Reshaping a nanobody against an antibiotic biosynthesis monooxygenase

The surface this nanobody covers is a largely nonpolar patch where strands, helices and a proline-rich loop meet. It belongs to an antibiotic biosynthesis monooxygenase from a Nitrospinota bacterium. All structures and binding effects here are computed estimates that only experiments could confirm.

Target sequence: MYIVMNRFQVAEGREGEFEEIWRTRDSYLKEVDGFREFNLLRGEGGDFISHTIWESKSAFEGWVGSDAFHKAHSRASETPPDIFAGPAKVSMYDVLMTQTK

Starting nanobody: DVQLVESGGGVVQPGGSLRLSCVASGYLNSQIDYGWYRQAPGKEREKVAHITYYGITTYADSAKGRFTISRDESKNTVYLQMNSLRPEDTAAYYCRAELMWRGRDYWGQGTLVTVSS

Computed backbone of the complex, before any changes:
Amino acid sequence: MYIVMNRFQVAEGREGEFEEIWRTRDSYLKEVDGFREFNLLRGEGGDFISHTIWESKSAFEGWVGSDAFHKAHSRASETPPDIFAGPAKVSMYDVLMTQTK
Amino acid sequence: DVQLVESGGGVVQPGGSLRLSCVASGYLNSQIDYGWYRQAPGKEREKVAHITYYGITTYADSAKGRFTISRDESKNTVYLQMNSLRPEDTAAYYCRAELMWRGRDYWGQGTLVTVSS
Repeated sequence: MYIVMNRFQVAEGREGEFEEIWRTRDSYLKEVDGFREFNLLRGEGGDFISHTIWESKSAFEGWVGSDAFHKAHSRASETPPDIFAGPAKVSMYDVLMTQTK
Repeated sequence: DVQLVESGGGVVQPGGSLRLSCVASGYLNSQIDYGWYRQAPGKEREKVAHITYYGITTYADSAKGRFTISRDESKNTVYLQMNSLRPEDTAAYYCRAELMWRGRDYWGQGTLVTVSS
């Protein structure tokens, strides 16, 4: 399995706005081959992570090159300026161990 | 707003190489995808190469195997390495930035590439 995270720095007082964008956003991920799970994570101080789980690195790379990925980008509405306090960062990991109930 | 400045164009013989650069400045806090496009006289602008904020690249059939797009986040710069150039590659080359969270595209002014025998 392969995990991809986008870490966002959301400006103070804009956290609720950011959460609403995700709540109202069209998502085609459920239809993507090899996609497993999406989680939006809220930390302290405007820290947010969009966390995705994929069957493999190849499945993720296939999505990024796909029409579904393009549709997700082309549907972005203009967000209010300055919702972000800094640049987003991408982190990608192979899963070495999984335990489930 | 984002500003894009291309450079590295010029005149080159067939079979030669050029490296184009595109420097981005302004509001860069969004997740940004970059592309290189070209427009020859009398033709429509066409995509040549694209690179996502994940670093995943795609190419037009006419560019595959000859051109390489890359990005350097520390310099806010996107490159197009063009090898084995042909006369049909003669065009104005444009850098494009797609800002995911702003829903906006930005274009550079272009840099001219001439491949002549």

Numbering runs sequentially along each chain, without an antibody scheme. The starting nanobody is the first working design, and each variant is made from and compared with the working design of the moment.

The variant I56S+R104K comes out behind in the prediction. Binder I56, in CDR2, rests against target E61 and V64, while R104, in CDR3, forms a salt bridge with target E78. Lysine keeps the charge, but serine gives up nonpolar bulk, a possible cost. The variant cannot be placed reliably and is dropped.

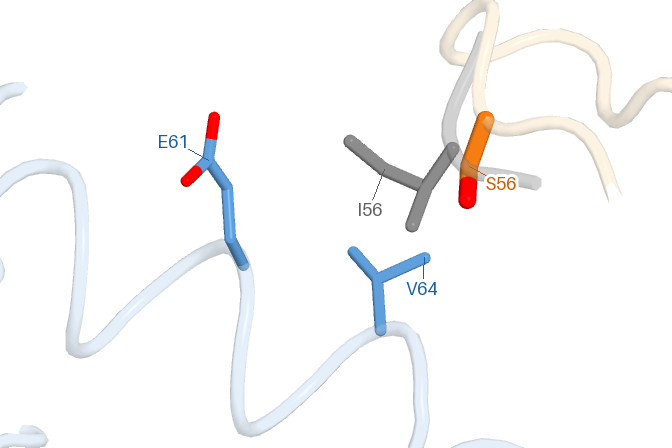
I56S beside target E61 and V64, with the old side chain gray, the new one orange and target residues blue. In every panel, a dashed line is a polar contact in that particular model; the text counts only contacts that most of the models share.

Y27H+Y54Q is far inferior by the score. Binder Y27, in CDR1, only grazes target D82 and F84. Y54, in CDR2, fills a pocket of target V4, F60, V64, F69 and V90 and hydrogen-bonds to N6. The new pose is uncertain, but glutamine would plausibly leave that greasy pocket underfilled.

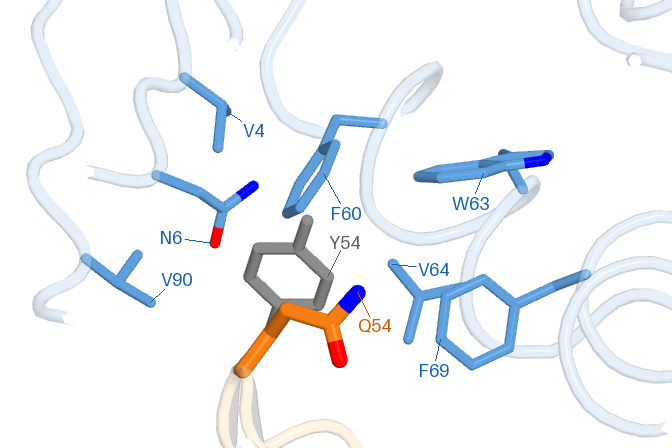
Y54Q overlaid on the earlier pose, among target V4, N6, F60, V64, F69 and V90.

Y27E+I56G is expected to hurt badly, and it yields no dependable pose. Glycine removes the binder side chain that covers target V64, and glutamate may bring a negative charge near target D82. Either could be responsible.

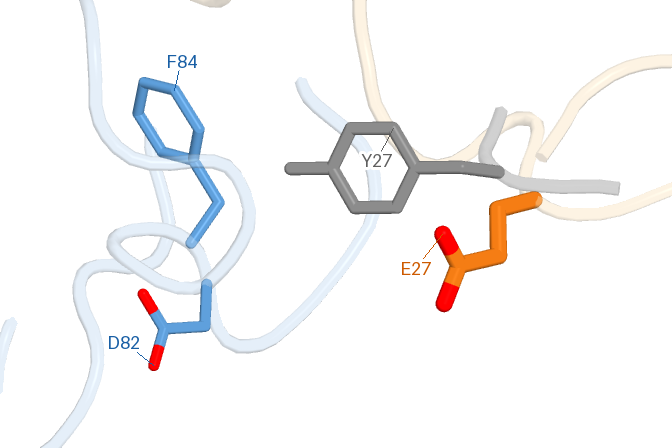
Y27E near target D82 and F84.

With Q31Y+R102H+R104Y, the prediction falls far behind. Binder Q31, in CDR1, hydrogen-bonds to target N6 and touches F8 and A88, while R102, in CDR3, skims target S77 to T79. Tyrosine may be too bulky at 31 and cannot form the salt bridge at 104, though no reliable pose shows this.

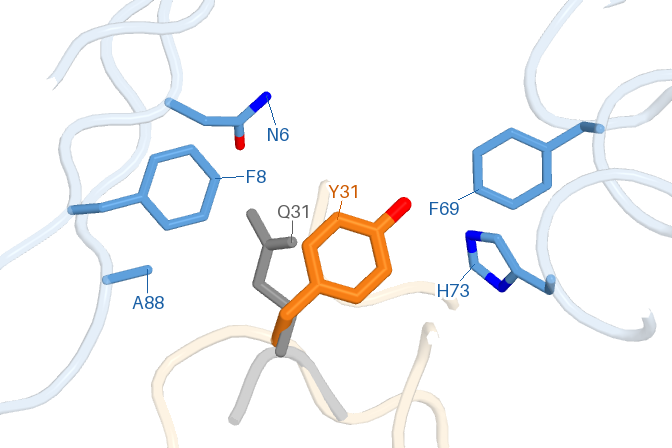
Q31Y overlaid on the earlier pose, near target N6, F8 and A88.

Y27F+Y53H+Y54W also scores as far inferior. Binder Y53, in CDR2, leans on target H73, next to the pocket-filling Y54. All the new side chains are aromatic, but tryptophan is larger than tyrosine and lacks its hydroxyl, so it may fit poorly near target N6. The geometry remains unresolved.

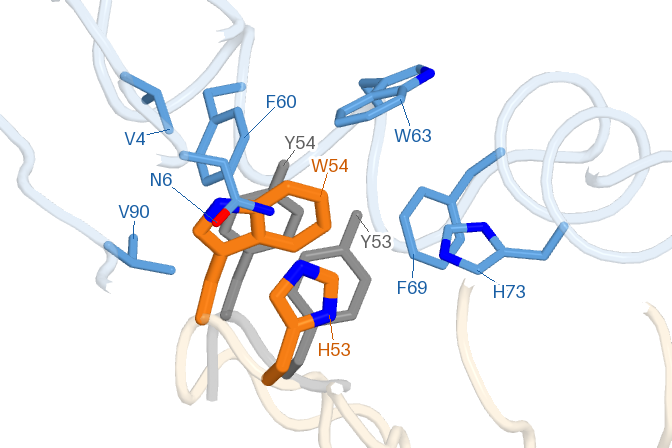
Y54W and Y53H with target V4, N6, F60, F69, H73 and V90.

D33Y+R102K comes out well behind in the prediction, without a settled pose. Binder D33, in CDR1, makes only glancing contact with target F69 and H73, and lysine preserves the charge at the peripheral position 102. These faint contacts do not explain so large a loss.

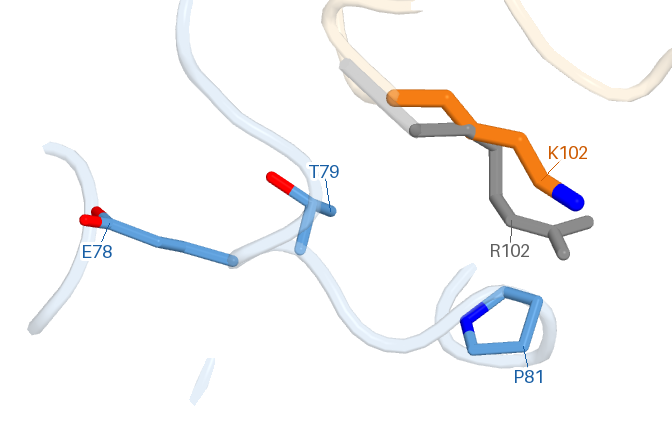
R102K beside target E78, T79 and P81.

Y27M+N29W+W101Y is expected to hurt. Binder N29, in CDR1, touches target G86. W101, in CDR3, nestles among target F8, F18, I21, W22 and F84, with backbone hydrogen bonding to T79. A smaller, more polar ring may suit this pocket less well, although the pose is doubtful and the substitutions cannot be separated. The starting nanobody remains the working design.

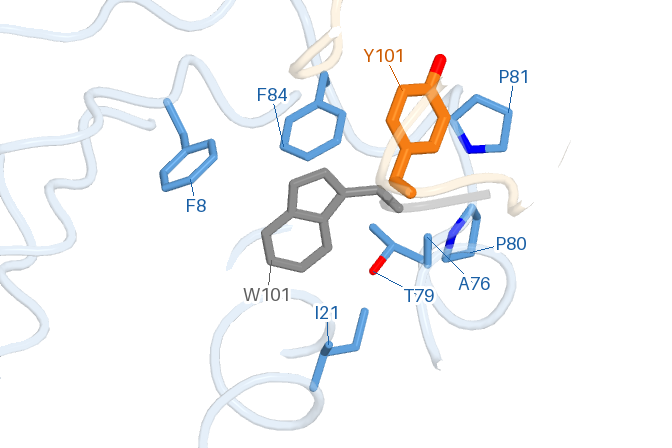
W101Y among target F8, I21, T79 and F84.

N29Y+Q31M+Y53F comes out ahead in the prediction. Where asparagine reached only G86, binder Y29 lies along target F84, A85, G86 and P87 and forms a backbone-to-backbone hydrogen bond with A88. Glycine and proline offer a good resting surface for a flat ring. M31 gives up the hydrogen bond to target N6 and the contact with A88, but lays a flexible, nonpolar chain against N6 and F8. F53 shifts from target H73 to A88, K89 and V90.

Elsewhere, binder M100 in CDR3 adds target F69 to its contact with H73, and W101 loses its backbone-to-backbone bond with T79. Broader nonpolar coverage probably outweighs the lost polar contacts, though no single substitution can be credited. This becomes the working design.

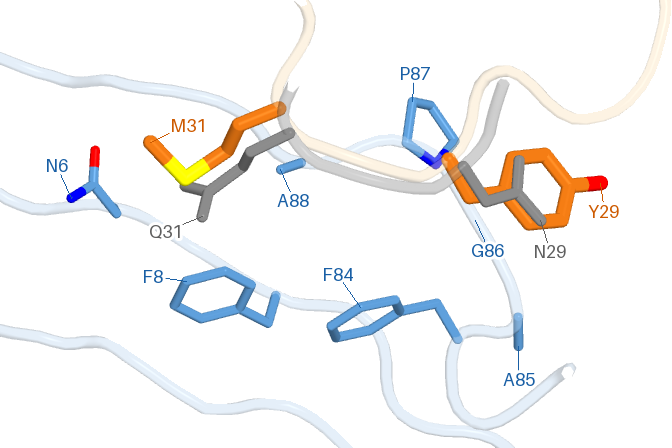
N29Y and Q31M against target N6, F8 and the stretch from F84 to A88.

Y29I+W101F+G103R is far inferior by the score and cannot be positioned with confidence. Isoleucine lacks the flat face that binder Y29 presents to the target loop, and phenylalanine offers the pocket less bulk than W101. Binder G103, in CDR3, has no lasting target contact, but replacing a glycine may restrict the shape of its loop.

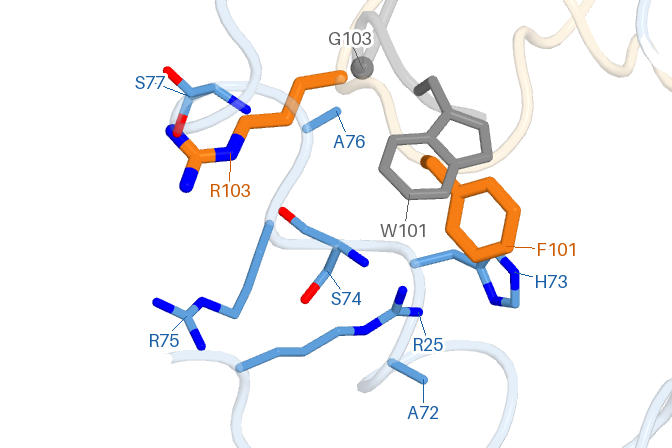
W101F and G103R overlaid on the earlier pose, with target R25 and A72 to S77.

S30D+M100L is expected to help. Binder S30, in CDR1, has no stable target contact, and D30 only brushes target A88. L100 meets target F69 and H73 just as methionine does. The branched, less flexible leucine may settle against these rings more readily, but the contacts do not explain the gain or assign it. Both substitutions join the working design.

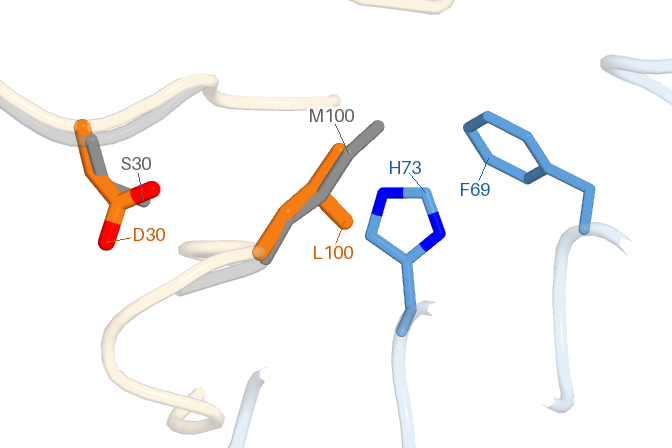
M100L and S30D, with target F69 and H73.

Y27M+I56E+R102K lands far behind in the prediction. Binder Y27 and R102 are marginal, the former grazing target F84 and the latter S77 and P81. Glutamate at 56, however, would set a negative charge beside target E61 and the nonpolar V64. That mismatch is a plausible cause, though the pose is unreliable.

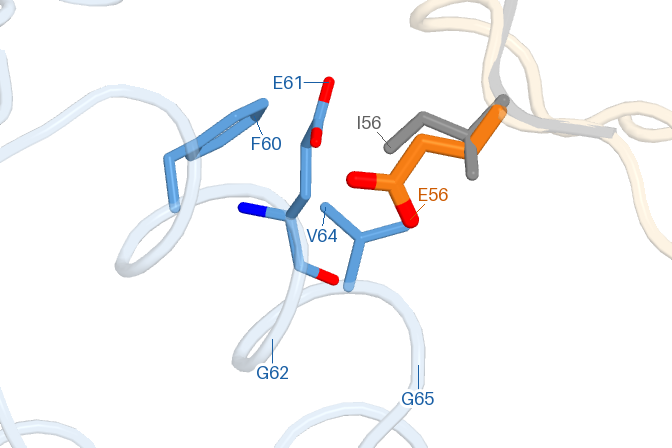
I56E overlaid on the earlier pose, near target F60, E61 and V64.

Y29S+F53R+R102M is expected to hurt considerably. Serine removes the binder ring lying along target F84 to P87, and arginine replaces another ring with a positive charge near target K89. Methionine alters the lightly engaged position 102. No convincing pose emerges, so the lost rings are only suspects.

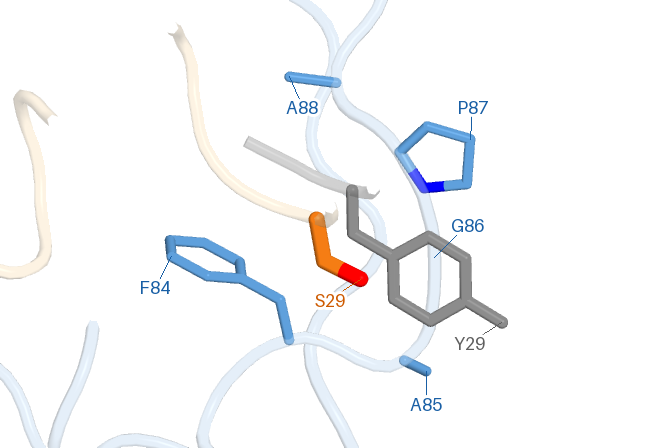
Y29S beside target F84 to A88.

By the score, M31P+F53Y+R104K is far inferior. Binder P31 touches target A88 but abandons N6 and F8, and proline also constrains the backbone. Y53 gains hydrogen bonds to the target backbone at A88, K89 and V90, while position 104 now makes no sustained contact as either arginine or lysine. The new bonds evidently do not make up for the other changes.

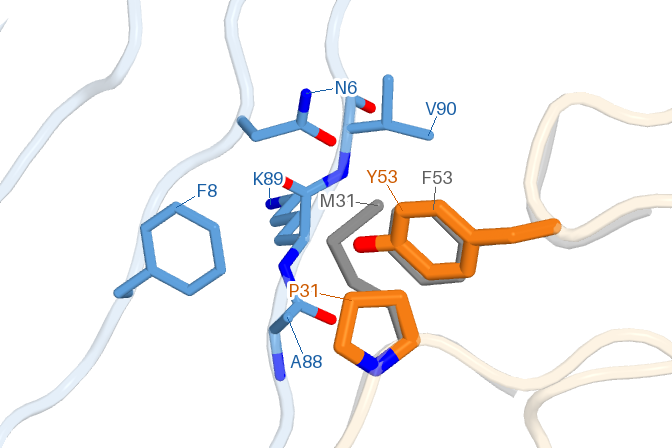
F53Y and M31P with target N6, F8, A88, K89 and V90.

Y29F+Y54F comes out far behind in the prediction. Each substitution removes only a hydroxyl. Binder F29 still covers target F84 to P87 but loses the backbone bond with A88, and F54 keeps its nonpolar neighbors but loses target N6. New hydrogen bonds from binder Y27 to the backbone of target F84 and from W101 to T79 do not compensate. At least one hydroxyl appears important, perhaps that of Y54, which satisfies a polar group within a greasy pocket.

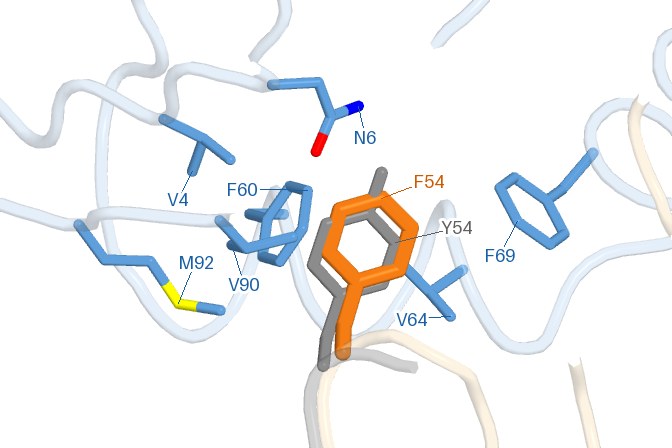
Y54F among target V4, N6, F60, V64, F69, V90 and M92.

A large loss is expected from Y29S+R102Y. Serine again strips the binder's ring from the target loop, while tyrosine replaces an arginine that scarcely reaches target S77 and P81. The pose is uncertain, but the result fits a need for a ring at 29.

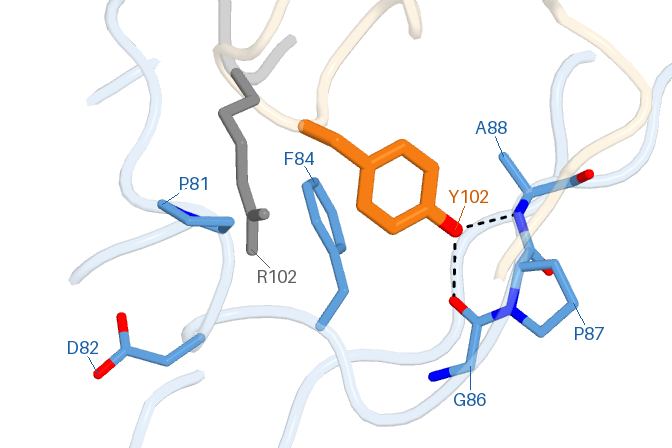
R102Y with target P81, D82, F84 and G86 to A88.

Y27F+R102F is far inferior by the score, with no trustworthy pose. The binder loses a hydroxyl near target F84 and a charge near target S77 and P81. Neither original residue makes more than a passing contact, so the loss goes unexplained, and the working design stands.

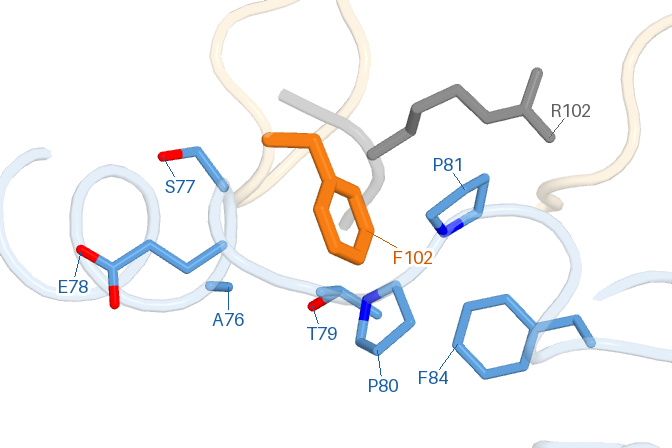
R102F overlaid on the earlier pose, near target A76 to P81 and F84.

The best design overall carries N29Y+S30D+Q31M+Y53F+M100L. It comes out far ahead of the starting nanobody in the prediction, and its modelled interface is moderately confident.

Final nanobody: DVQLVESGGGVVQPGGSLRLSCVASGYLYDMIDYGWYRQAPGKEREKVAHITFYGITTYADSAKGRFTISRDESKNTVYLQMNSLRPEDTAAYYCRAELLWRGRDYWGQGTLVTVSS

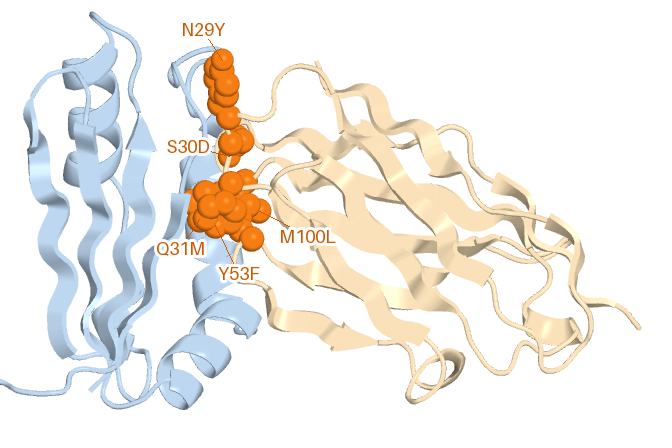
The final complex, with the target pale blue, the binder pale orange and side chains that differ from the start as orange spheres.

For this target, the predictions favor two aromatic anchors on the binder: W101 in the pocket of target F8, F18, I21, W22 and F84, and Y54 in the pocket around target F60 and F69, with its hydroxyl available to N6. Around them, they favor tyrosine at binder position 29 along target F84 to A88, and nonpolar side chains elsewhere: M31 against target N6 and F8, F53 against A88 to V90, I56 beside T52 against V64, and L100 against F69 and H73.

The predictions disfavor variants that resize the anchors, remove the hydroxyls at 29 and 54 together, put proline at 31, or make position 56 small or charged. Even the lightly engaged Y27 and R102 seem best left alone, since every variant altering them comes out behind. Because the substitutions are all tested in combination, these preferences are firmer as a pattern than at any single position.